# Shaping an antibody interface against the Doc toxin

The target was the death on curing protein, or Doc toxin, from Actinomycetes. The site considered here combined helical stretches rich in aromatic residues, a loop bearing several arginines, and two histidines on strands.

Target sequence: MTYLIVLGGDAEDDIVGILEWSVNHFGSSVRDGYLALIEAVLARIADDPELPGSRDRDDLGLGLRTVHLRTGRDEVSPAVRRIANPRHFVVYRQVDEVIEVVRLLHDAMHIPARRILE

The binder was an antibody Fv, with these starting heavy and light chains: VH: QVQLVQSGAEVKKPGASVKVSCKASGYTFLYYYINWVRQAPRQGLEWMGMIEAGYGNTRYAQKFKDRVTMTRDTSTSTVYMELSSLRSEDTAVYYCARADDFIGLPAGMDYWGQGTLVTVSS VL: DIVMTQTPLSLSVTPGQPASISCRSSESLLDEDDFNLLYWYLHKPGQPPQLLIYLVSKRASGVPDRFSGSGSGTDFTLKISRVEAEDVGVYYCMQNLQPPYTFGGGTKVEIK

This is the structural model for those sequences.
């Protein structure tokens, strides 16, 4: 079963910020590589919301799960710049056949659960 | 307005320890590494190690591994480097330097502290 | 450890003339992402070191375009198209591929 992915507004903003930072610091090939990595991980979540490497994160908010972008490194086309050591994870939840992507967060960030859902 | 402000100069005797602080401001402390680099009189630059501000993970040059400890305090955005069993050869200016790792690619040490002179003499 | 060898040891340059500094590493600096992890720093008298060039050829913020870097693998070059009085100092290359991260021995640039 393949689920529909819906990006929340905050998740869209997170992605834009990550990609703008990437191009400003390292150029378009790195930005495109990071985008391809994000897309590969989102496709894996759509195929199986409980994919290997994902975790229940009810501590961040009821029904939330996370998966780190590193889990998709080998799913990206070799024609695109490989990002070997990505630093972000995807925060998402499943509602029926829809996957809502809530945030993309830096793996060093400590965020109270309240902030994510409120 | 990124700023790294180090503690003041120190004079130590052989066998003592020194702890140098490096207070960061003007950026998101948790996203970056802090490196420590020293320069002895009339010598080049020598990398000592680094600490990941977010997780506290450290990596030390083998030369210093048994004598150096790097720690951080996330509530004050401050990194500490402690060097023990000091010798006269440890007389140097010690620098902290921020390294960018936001997407996992090293962009180099873009901002440096002012340096801390540590003098080891009997 | 990766050894970084710089040549020349020092340069004395007439203002407005070009300068070129060579850096050679004992091992290739190419990482698994096809970046050469080679960096250039300038240490001016009385100041902390400053980043000039990262990833071989990318200028750090505020660095004038008269500075350029090139090279790959084990051989790298920093060029200053027109040396100015403010460029005086010791230039260091550095590898960031494997710990301990190592600097070259430095190249002192001074004005004739």

Residues are numbered sequentially along each chain, not by an antibody convention, and binder residues are marked heavy or light. Nothing was assayed: all structures and effects on binding were a model's predictions. In each round, a script edited the best design so far.

## Round 1: heavy D101->I

Put simply, heavy D101->I was predicted to leave the binder sticking about as tightly as before. The position lay in CDR-H3, the third binding loop of the heavy chain. The starting design could not be placed reliably on the target, so the aspartate had no contacts to compare. The isoleucine only grazed target R87 and H106, apparently finding little use for its hydrophobic surface. The edit was not kept.

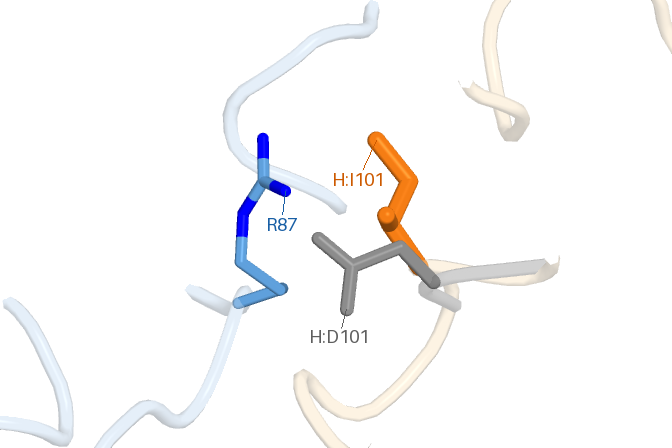
Heavy D101->I beside target R87, with the old side chain in gray, the new one in orange and the target in blue. Here and below, any dashes link polar atoms that lie close in one sampled model; the discussion ignores those that don't recur across predictions.

## Round 2: heavy F102->Y and I103->A

For predicted binding to the target, heavy F102->Y with heavy I103->A was detrimental. The pair added a hydroxyl to one CDR-H3 side chain and cut its neighbour back to a methyl group. Neither the parent nor the variant had a dependable pose, so contacts could not explain the loss or assign it to either edit. Both were dropped.

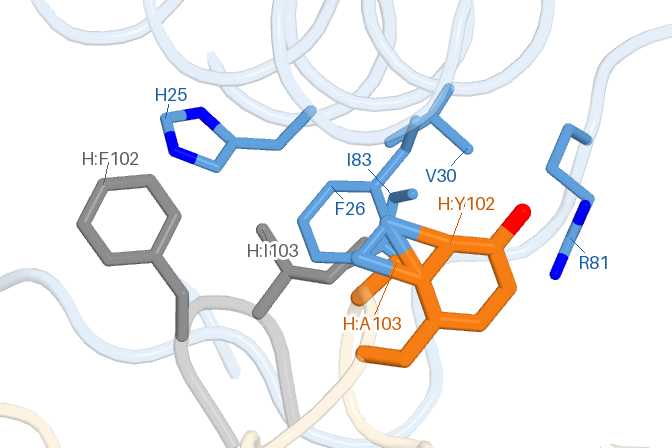
Heavy F102->Y and I103->A near target H25, F26, V30, R81 and I83, with the old binder laid onto the new pose.

## Round 3: heavy L105->F

Modelled binding under heavy L105->F was impaired. This CDR-H3 position stayed hydrophobic but exchanged a branched side chain for a larger, flat ring. The binding geometry remained uncertain, leaving no specific clash to blame, and the leucine stayed.

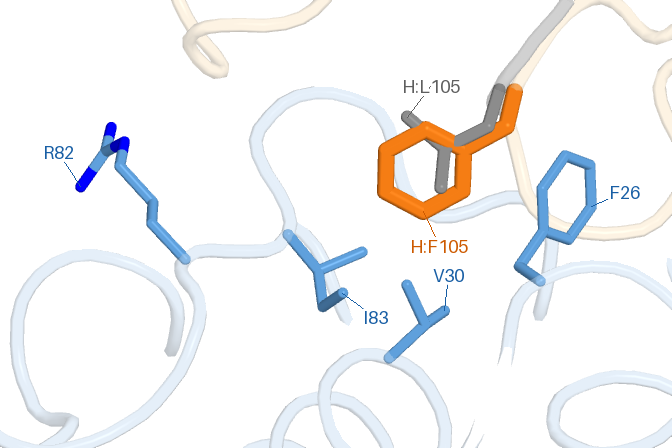
Heavy L105->F with target F26, V30, R82 and I83.

## Round 4: heavy L30->W and G104->L

After heavy L30->W and G104->L, the binder was expected to bind more loosely. Both edits added bulk, the first in CDR-H1 and the second in CDR-H3. Replacing glycine also narrows the shapes a backbone can adopt, but without a trustworthy pose that was only one possible cause. Neither edit was retained.

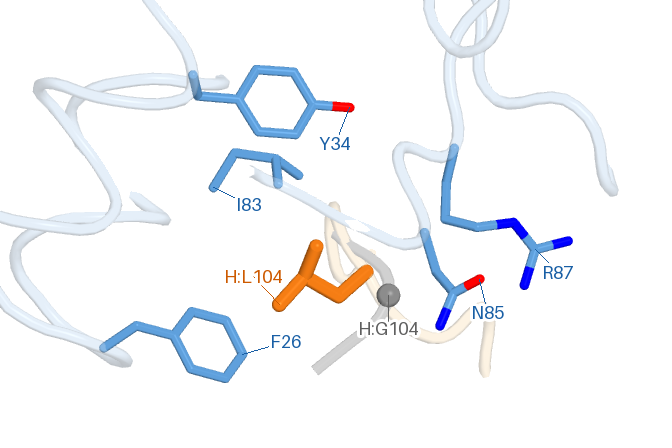
Heavy G104->L with target F26, Y34, I83, N85 and R87.

## Round 5: light Y54->L

In plain terms, light Y54->L made the binder stick less tightly in the model. This framework position lost both an aromatic ring and a hydroxyl capable of hydrogen bonding. With the complex still poorly defined, there was no telling which mattered. The tyrosine was kept.

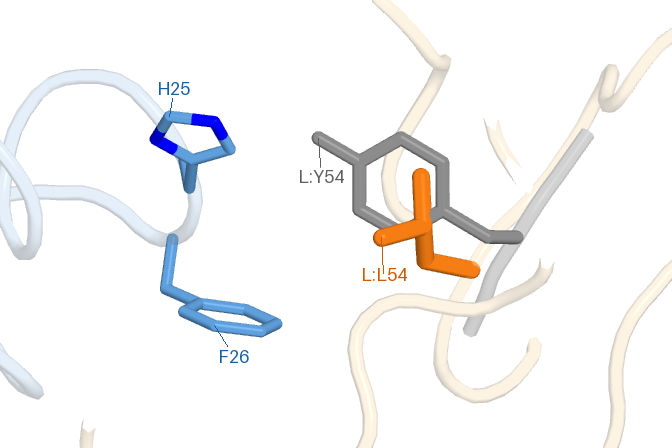
Light Y54->L with target H25 and F26.

## Round 6: heavy L30->F and I103->F

For binding to the target, heavy L30->F with heavy I103->F was computed to be detrimental. Aromatic rings replaced aliphatic side chains in CDR-H1 and CDR-H3. The extra hydrophobic surface did not settle the antibody into a credible position, so no contacts accounted for the result. The pair was discarded.

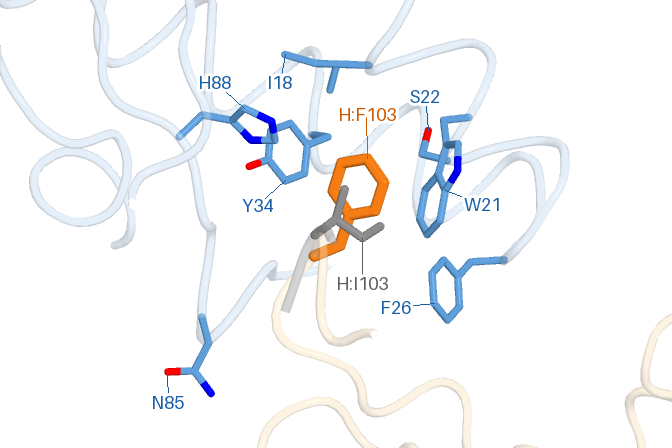
Heavy I103->F among target I18, W21, S22, F26, Y34, N85 and H88.

## Round 7: heavy I103->A and A107->L

Predicted binding under heavy I103->A and A107->L was impaired. Together the edits moved hydrophobic bulk from one part of CDR-H3 to another. The pose was again too uncertain to interpret, and the starting sequence remained the best design so far.

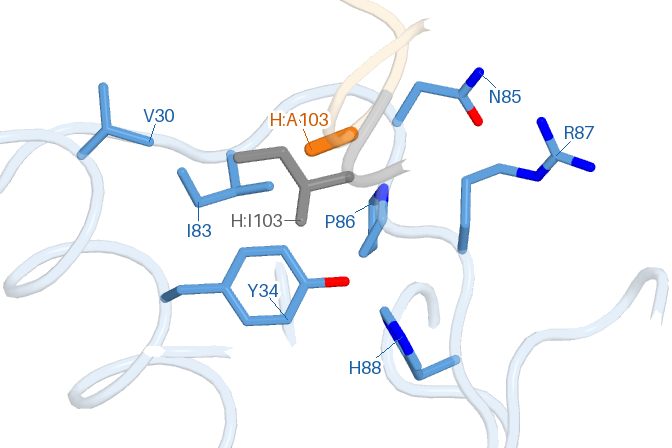
Heavy I103->A with target V30, Y34, I83, N85, P86, R87 and H88.

## Round 8: heavy F102->Y and L105->I

After heavy F102->Y and L105->I, the binder was predicted to bind far more tightly. Unlike its parent, it took up a well-defined position on the target. In CDR-H3, heavy Y102 rested against target I18, W21, H88 and H106 and formed a hydrogen bond to H88. Heavy I105 lay against target F26 and V30 on the helical surface.

Tyrosine plausibly suited this mixed environment because it offers a ring for packing and a hydroxyl that can partner a histidine. Isoleucine branches closer to the backbone than leucine, which may have improved the fit to the hydrophobic patch. Neither edit could take the credit alone: the same tyrosine had been part of a losing pair in round 2. Both were carried forward.

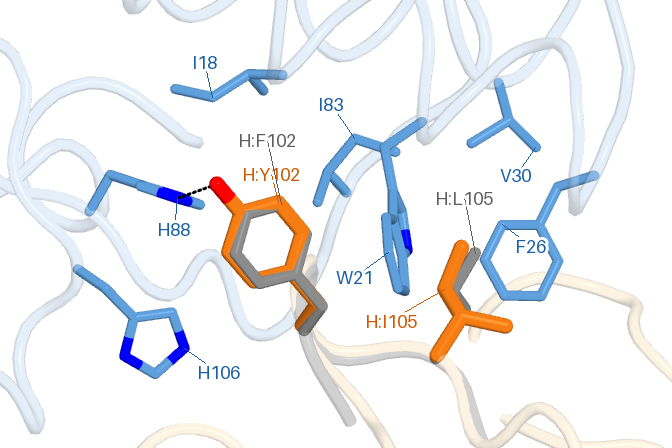
Heavy F102->Y and L105->I with target I18, W21, F26, V30, I83, H88 and H106.

## Round 9: heavy I103->S and P106->E

Put simply, heavy I103->S and P106->E were predicted to make the binder stick far less tightly. Heavy I103 had nestled against target S22, F26 and Y34, while heavy P106 had only brushed F26. With both replaced, the model could no longer place the binder reliably.

A small, polar serine would be a poor substitute against those aromatic rings. Glutamate also brought a charge into CDR-H3 and removed proline's restraint on the backbone, so either edit might have contributed. Both were rejected.

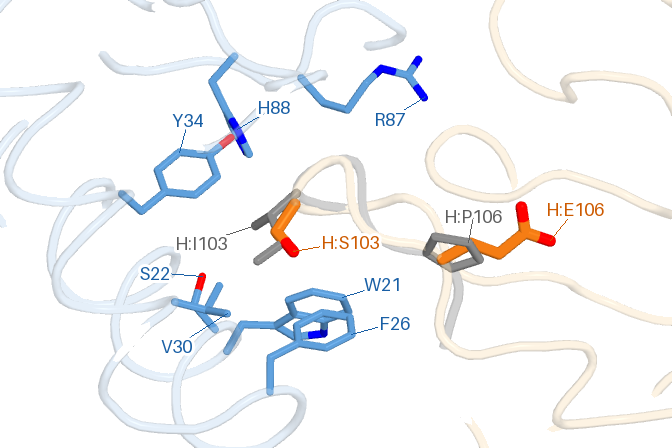
Heavy I103->S and P106->E with target W21, S22, F26, V30, Y34, R87 and H88.

## Round 10: heavy G54->A and light D33->N

For modelled binding, heavy G54->A with light D33->N was beneficial. In CDR-H2, the glycine had scarcely reached target A108 and H110, whereas the alanine packed against A108. In CDR-L1, light N33 preserved the aspartate's hydrogen bonds, one from its own backbone to target R81 and another to the backbone of target A84, although it no longer packed against A84.

Packing was also lost between heavy Y32 and target W21, and between heavy Y55 and target D107 and H110. The added methyl group, the removal of a negative charge from an acidic loop, or both may have outweighed those losses. The pair joined the best design so far.

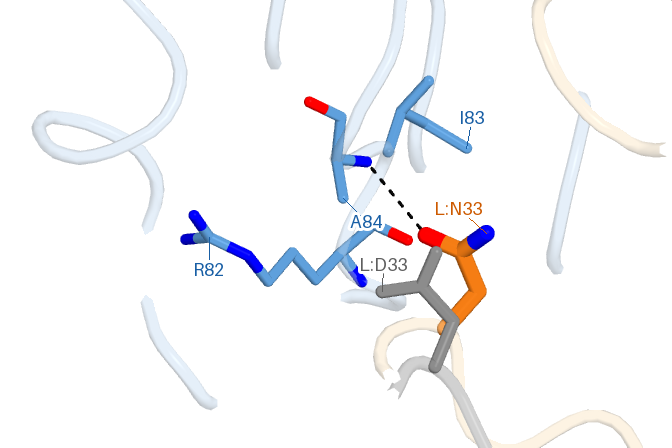
Light D33->N with target R82, I83 and A84.

## Round 11: light E32->S

Computed binding under light E32->S was severely impaired. This CDR-L1 glutamate had lain against target A84 and hydrogen-bonded to N85. Serine made only glancing contact with target R82, A84 and N85. Although it too can form hydrogen bonds, it was probably too short to engage this loop of the target. The glutamate stayed.

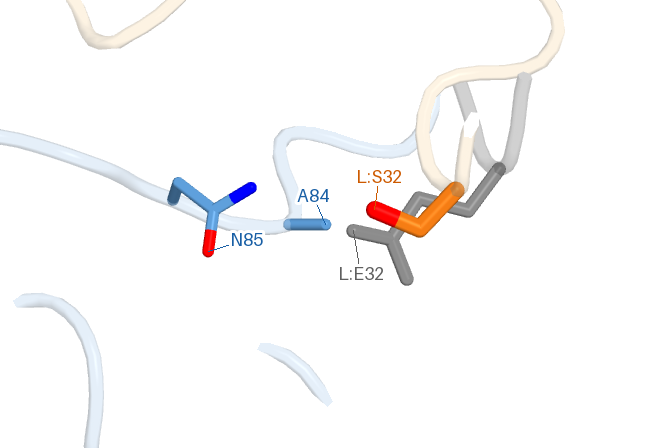
Light E32->S with target A84 and N85.

## Round 12: heavy G104->N

After heavy G104->N, the binder was expected to bind far more loosely. The CDR-H3 glycine had only skimmed target N85 and R87, yet the asparagine variant had no dependable pose. Glycine may have allowed a tight turn or a close approach that left no room for a side chain. The loss with leucine here in round 4 fitted that reading, though a second edit had accompanied it. Glycine was retained.

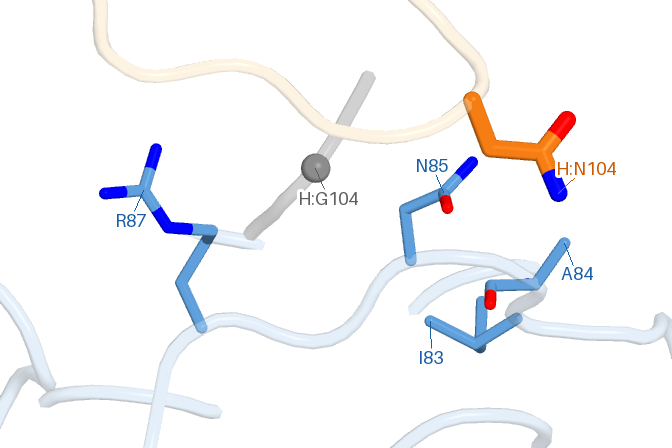
Heavy G104->N near target I83, A84, N85 and R87, with the variant laid onto the earlier design's pose.

## Round 13: heavy I103->Y

In short, heavy I103->Y made the binder stick much less tightly in the model. The isoleucine had fitted among target W21, S22, F26 and Y34, and with tyrosine the placement became uncertain. A long, hydroxyl-tipped ring may have been too large for that space.

Variants carrying alanine, serine or phenylalanine at this CDR-H3 position had also fared worse, each alongside another edit. Together they suggested a preference for a medium-sized aliphatic side chain, and isoleucine was kept.

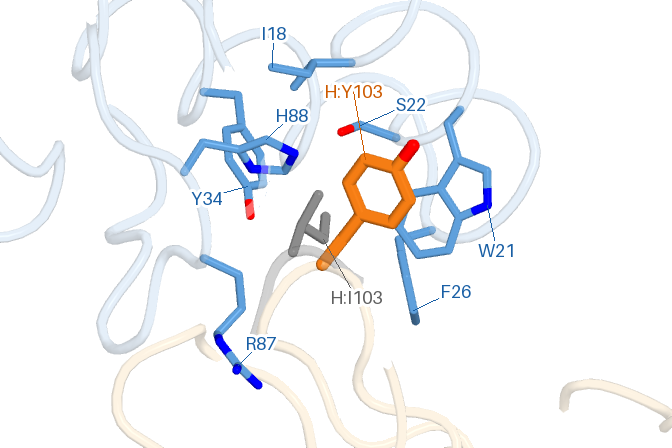
Heavy I103->Y with target I18, W21, S22, F26, Y34, R87 and H88.

## Round 14: heavy A107->Y

For predicted binding to the target, heavy A107->Y was roughly neutral. The CDR-H3 alanine had packed against target F26, and tyrosine extended that contact to H25. The position evidently had room for a ring, but the wider contact brought no clear gain, for reasons the contacts did not reveal. The edit was not carried forward.

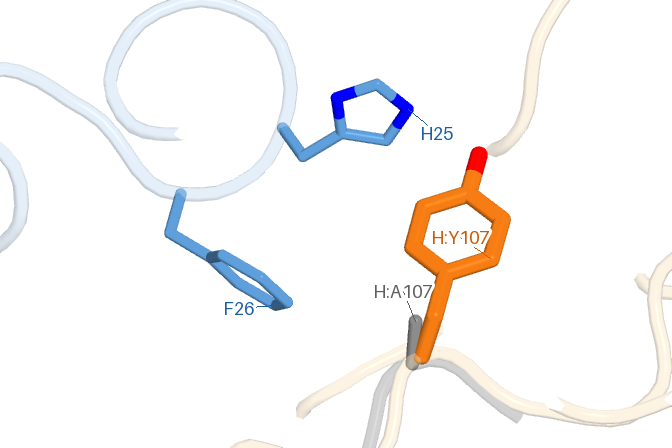
Heavy A107->Y with target H25 and F26.

## Round 15: heavy Y102->E and I105->W

Modelled binding under heavy Y102->E and I105->W was greatly impaired. The tyrosine had packed against target W21, H88 and H106, hydrogen-bonding to H88 and, through its own backbone, to H106. The isoleucine had covered target F26 and V30. The variant could not be positioned with confidence.

Glutamate lacked a ring to continue the aromatic packing, and tryptophan may have crowded the hydrophobic patch, in keeping with the loss seen for phenylalanine at heavy 105 in round 3. The effects could not be separated, and both edits were dropped.

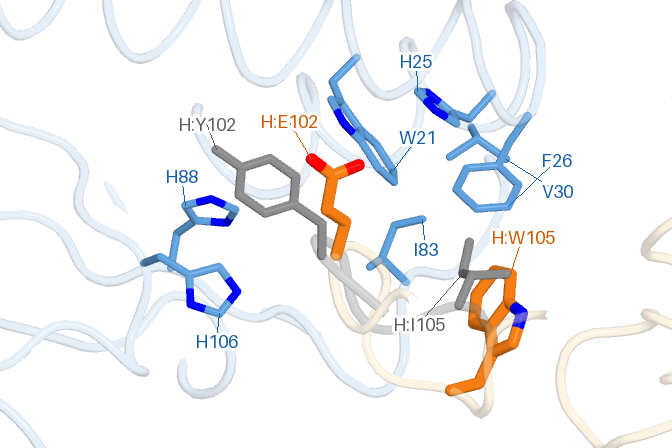
Heavy Y102->E and I105->W near target W21, H25, F26, V30, I83, H88 and H106, with the variant laid onto the earlier design's pose.

## Round 16: heavy D100->S

After heavy D100->S, the binder was predicted to bind more tightly. The CDR-H3 aspartate had pressed against target W21, while the smaller serine hardly met it. Holding a carboxylate against a largely nonpolar ring can deprive the charge of water without offering a partner in return, so relief of that penalty may explain why less contact was better. The edit was kept.

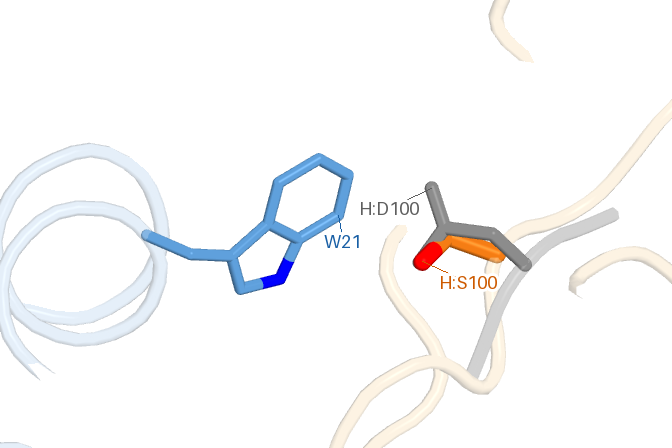
Heavy D100->S with target W21.

## The resulting design

The best design overall came from round 16 and carried heavy G54->A, D100->S, F102->Y and L105->I, together with light D33->N. Its predicted binding was far better than that of the starting design, although confidence in the modelled interface was only moderate.

Final sequences: VH: QVQLVQSGAEVKKPGASVKVSCKASGYTFLYYYINWVRQAPRQGLEWMGMIEAAYGNTRYAQKFKDRVTMTRDTSTSTVYMELSSLRSEDTAVYYCARASDYIGIPAGMDYWGQGTLVTVSS VL: DIVMTQTPLSLSVTPGQPASISCRSSESLLDENDFNLLYWYLHKPGQPPQLLIYLVSKRASGVPDRFSGSGSGTDFTLKISRVEAEDVGVYYCMQNLQPPYTFGGGTKVEIK

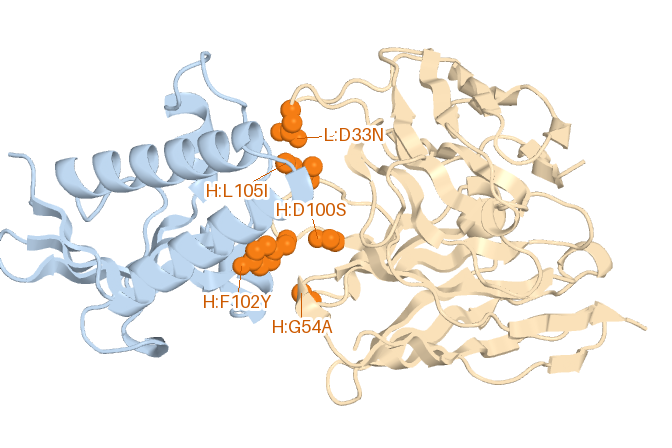
The whole final complex, with the target in pale blue, the binder in pale orange and the side chains that differ from the start as orange spheres.

## What the predictions favored against Doc

CDR-H3 carried the centre of the modelled interface. The predictions favored tyrosine at heavy 102, packing among target W21, H88 and H106 and hydrogen-bonding to the histidines. They favored isoleucine at heavy 103, against target W21, S22, F26 and Y34, and at heavy 105, against F26 and V30, with glycine between them. Small, uncharged serine was preferred to aspartate at heavy 100.

Polar contacts held the target's arginine-rich loop. Light E32 appeared to need its length to reach target A84 and N85, while light N33 and D34 made backbone hydrogen bonds to target R81. Heavy E52 and D101 formed salt bridges with target R87, though replacing heavy D101 had been neutral in the starting design. Elsewhere, heavy A54 and Y55 met target A108, and light Y54, L55 and K58 gathered around target F26.

The predictions argued against shortening light E32, giving heavy G104 a side chain, or placing aromatic rings at heavy 103 or 105. Paired edits also cast doubt on small residues at heavy 103 and a negative charge at heavy 102. Overall, they favored aliphatic side chains sized to the target's aromatic helical surface, a tyrosine beside its strand histidines, and polar groups long enough to reach its loop.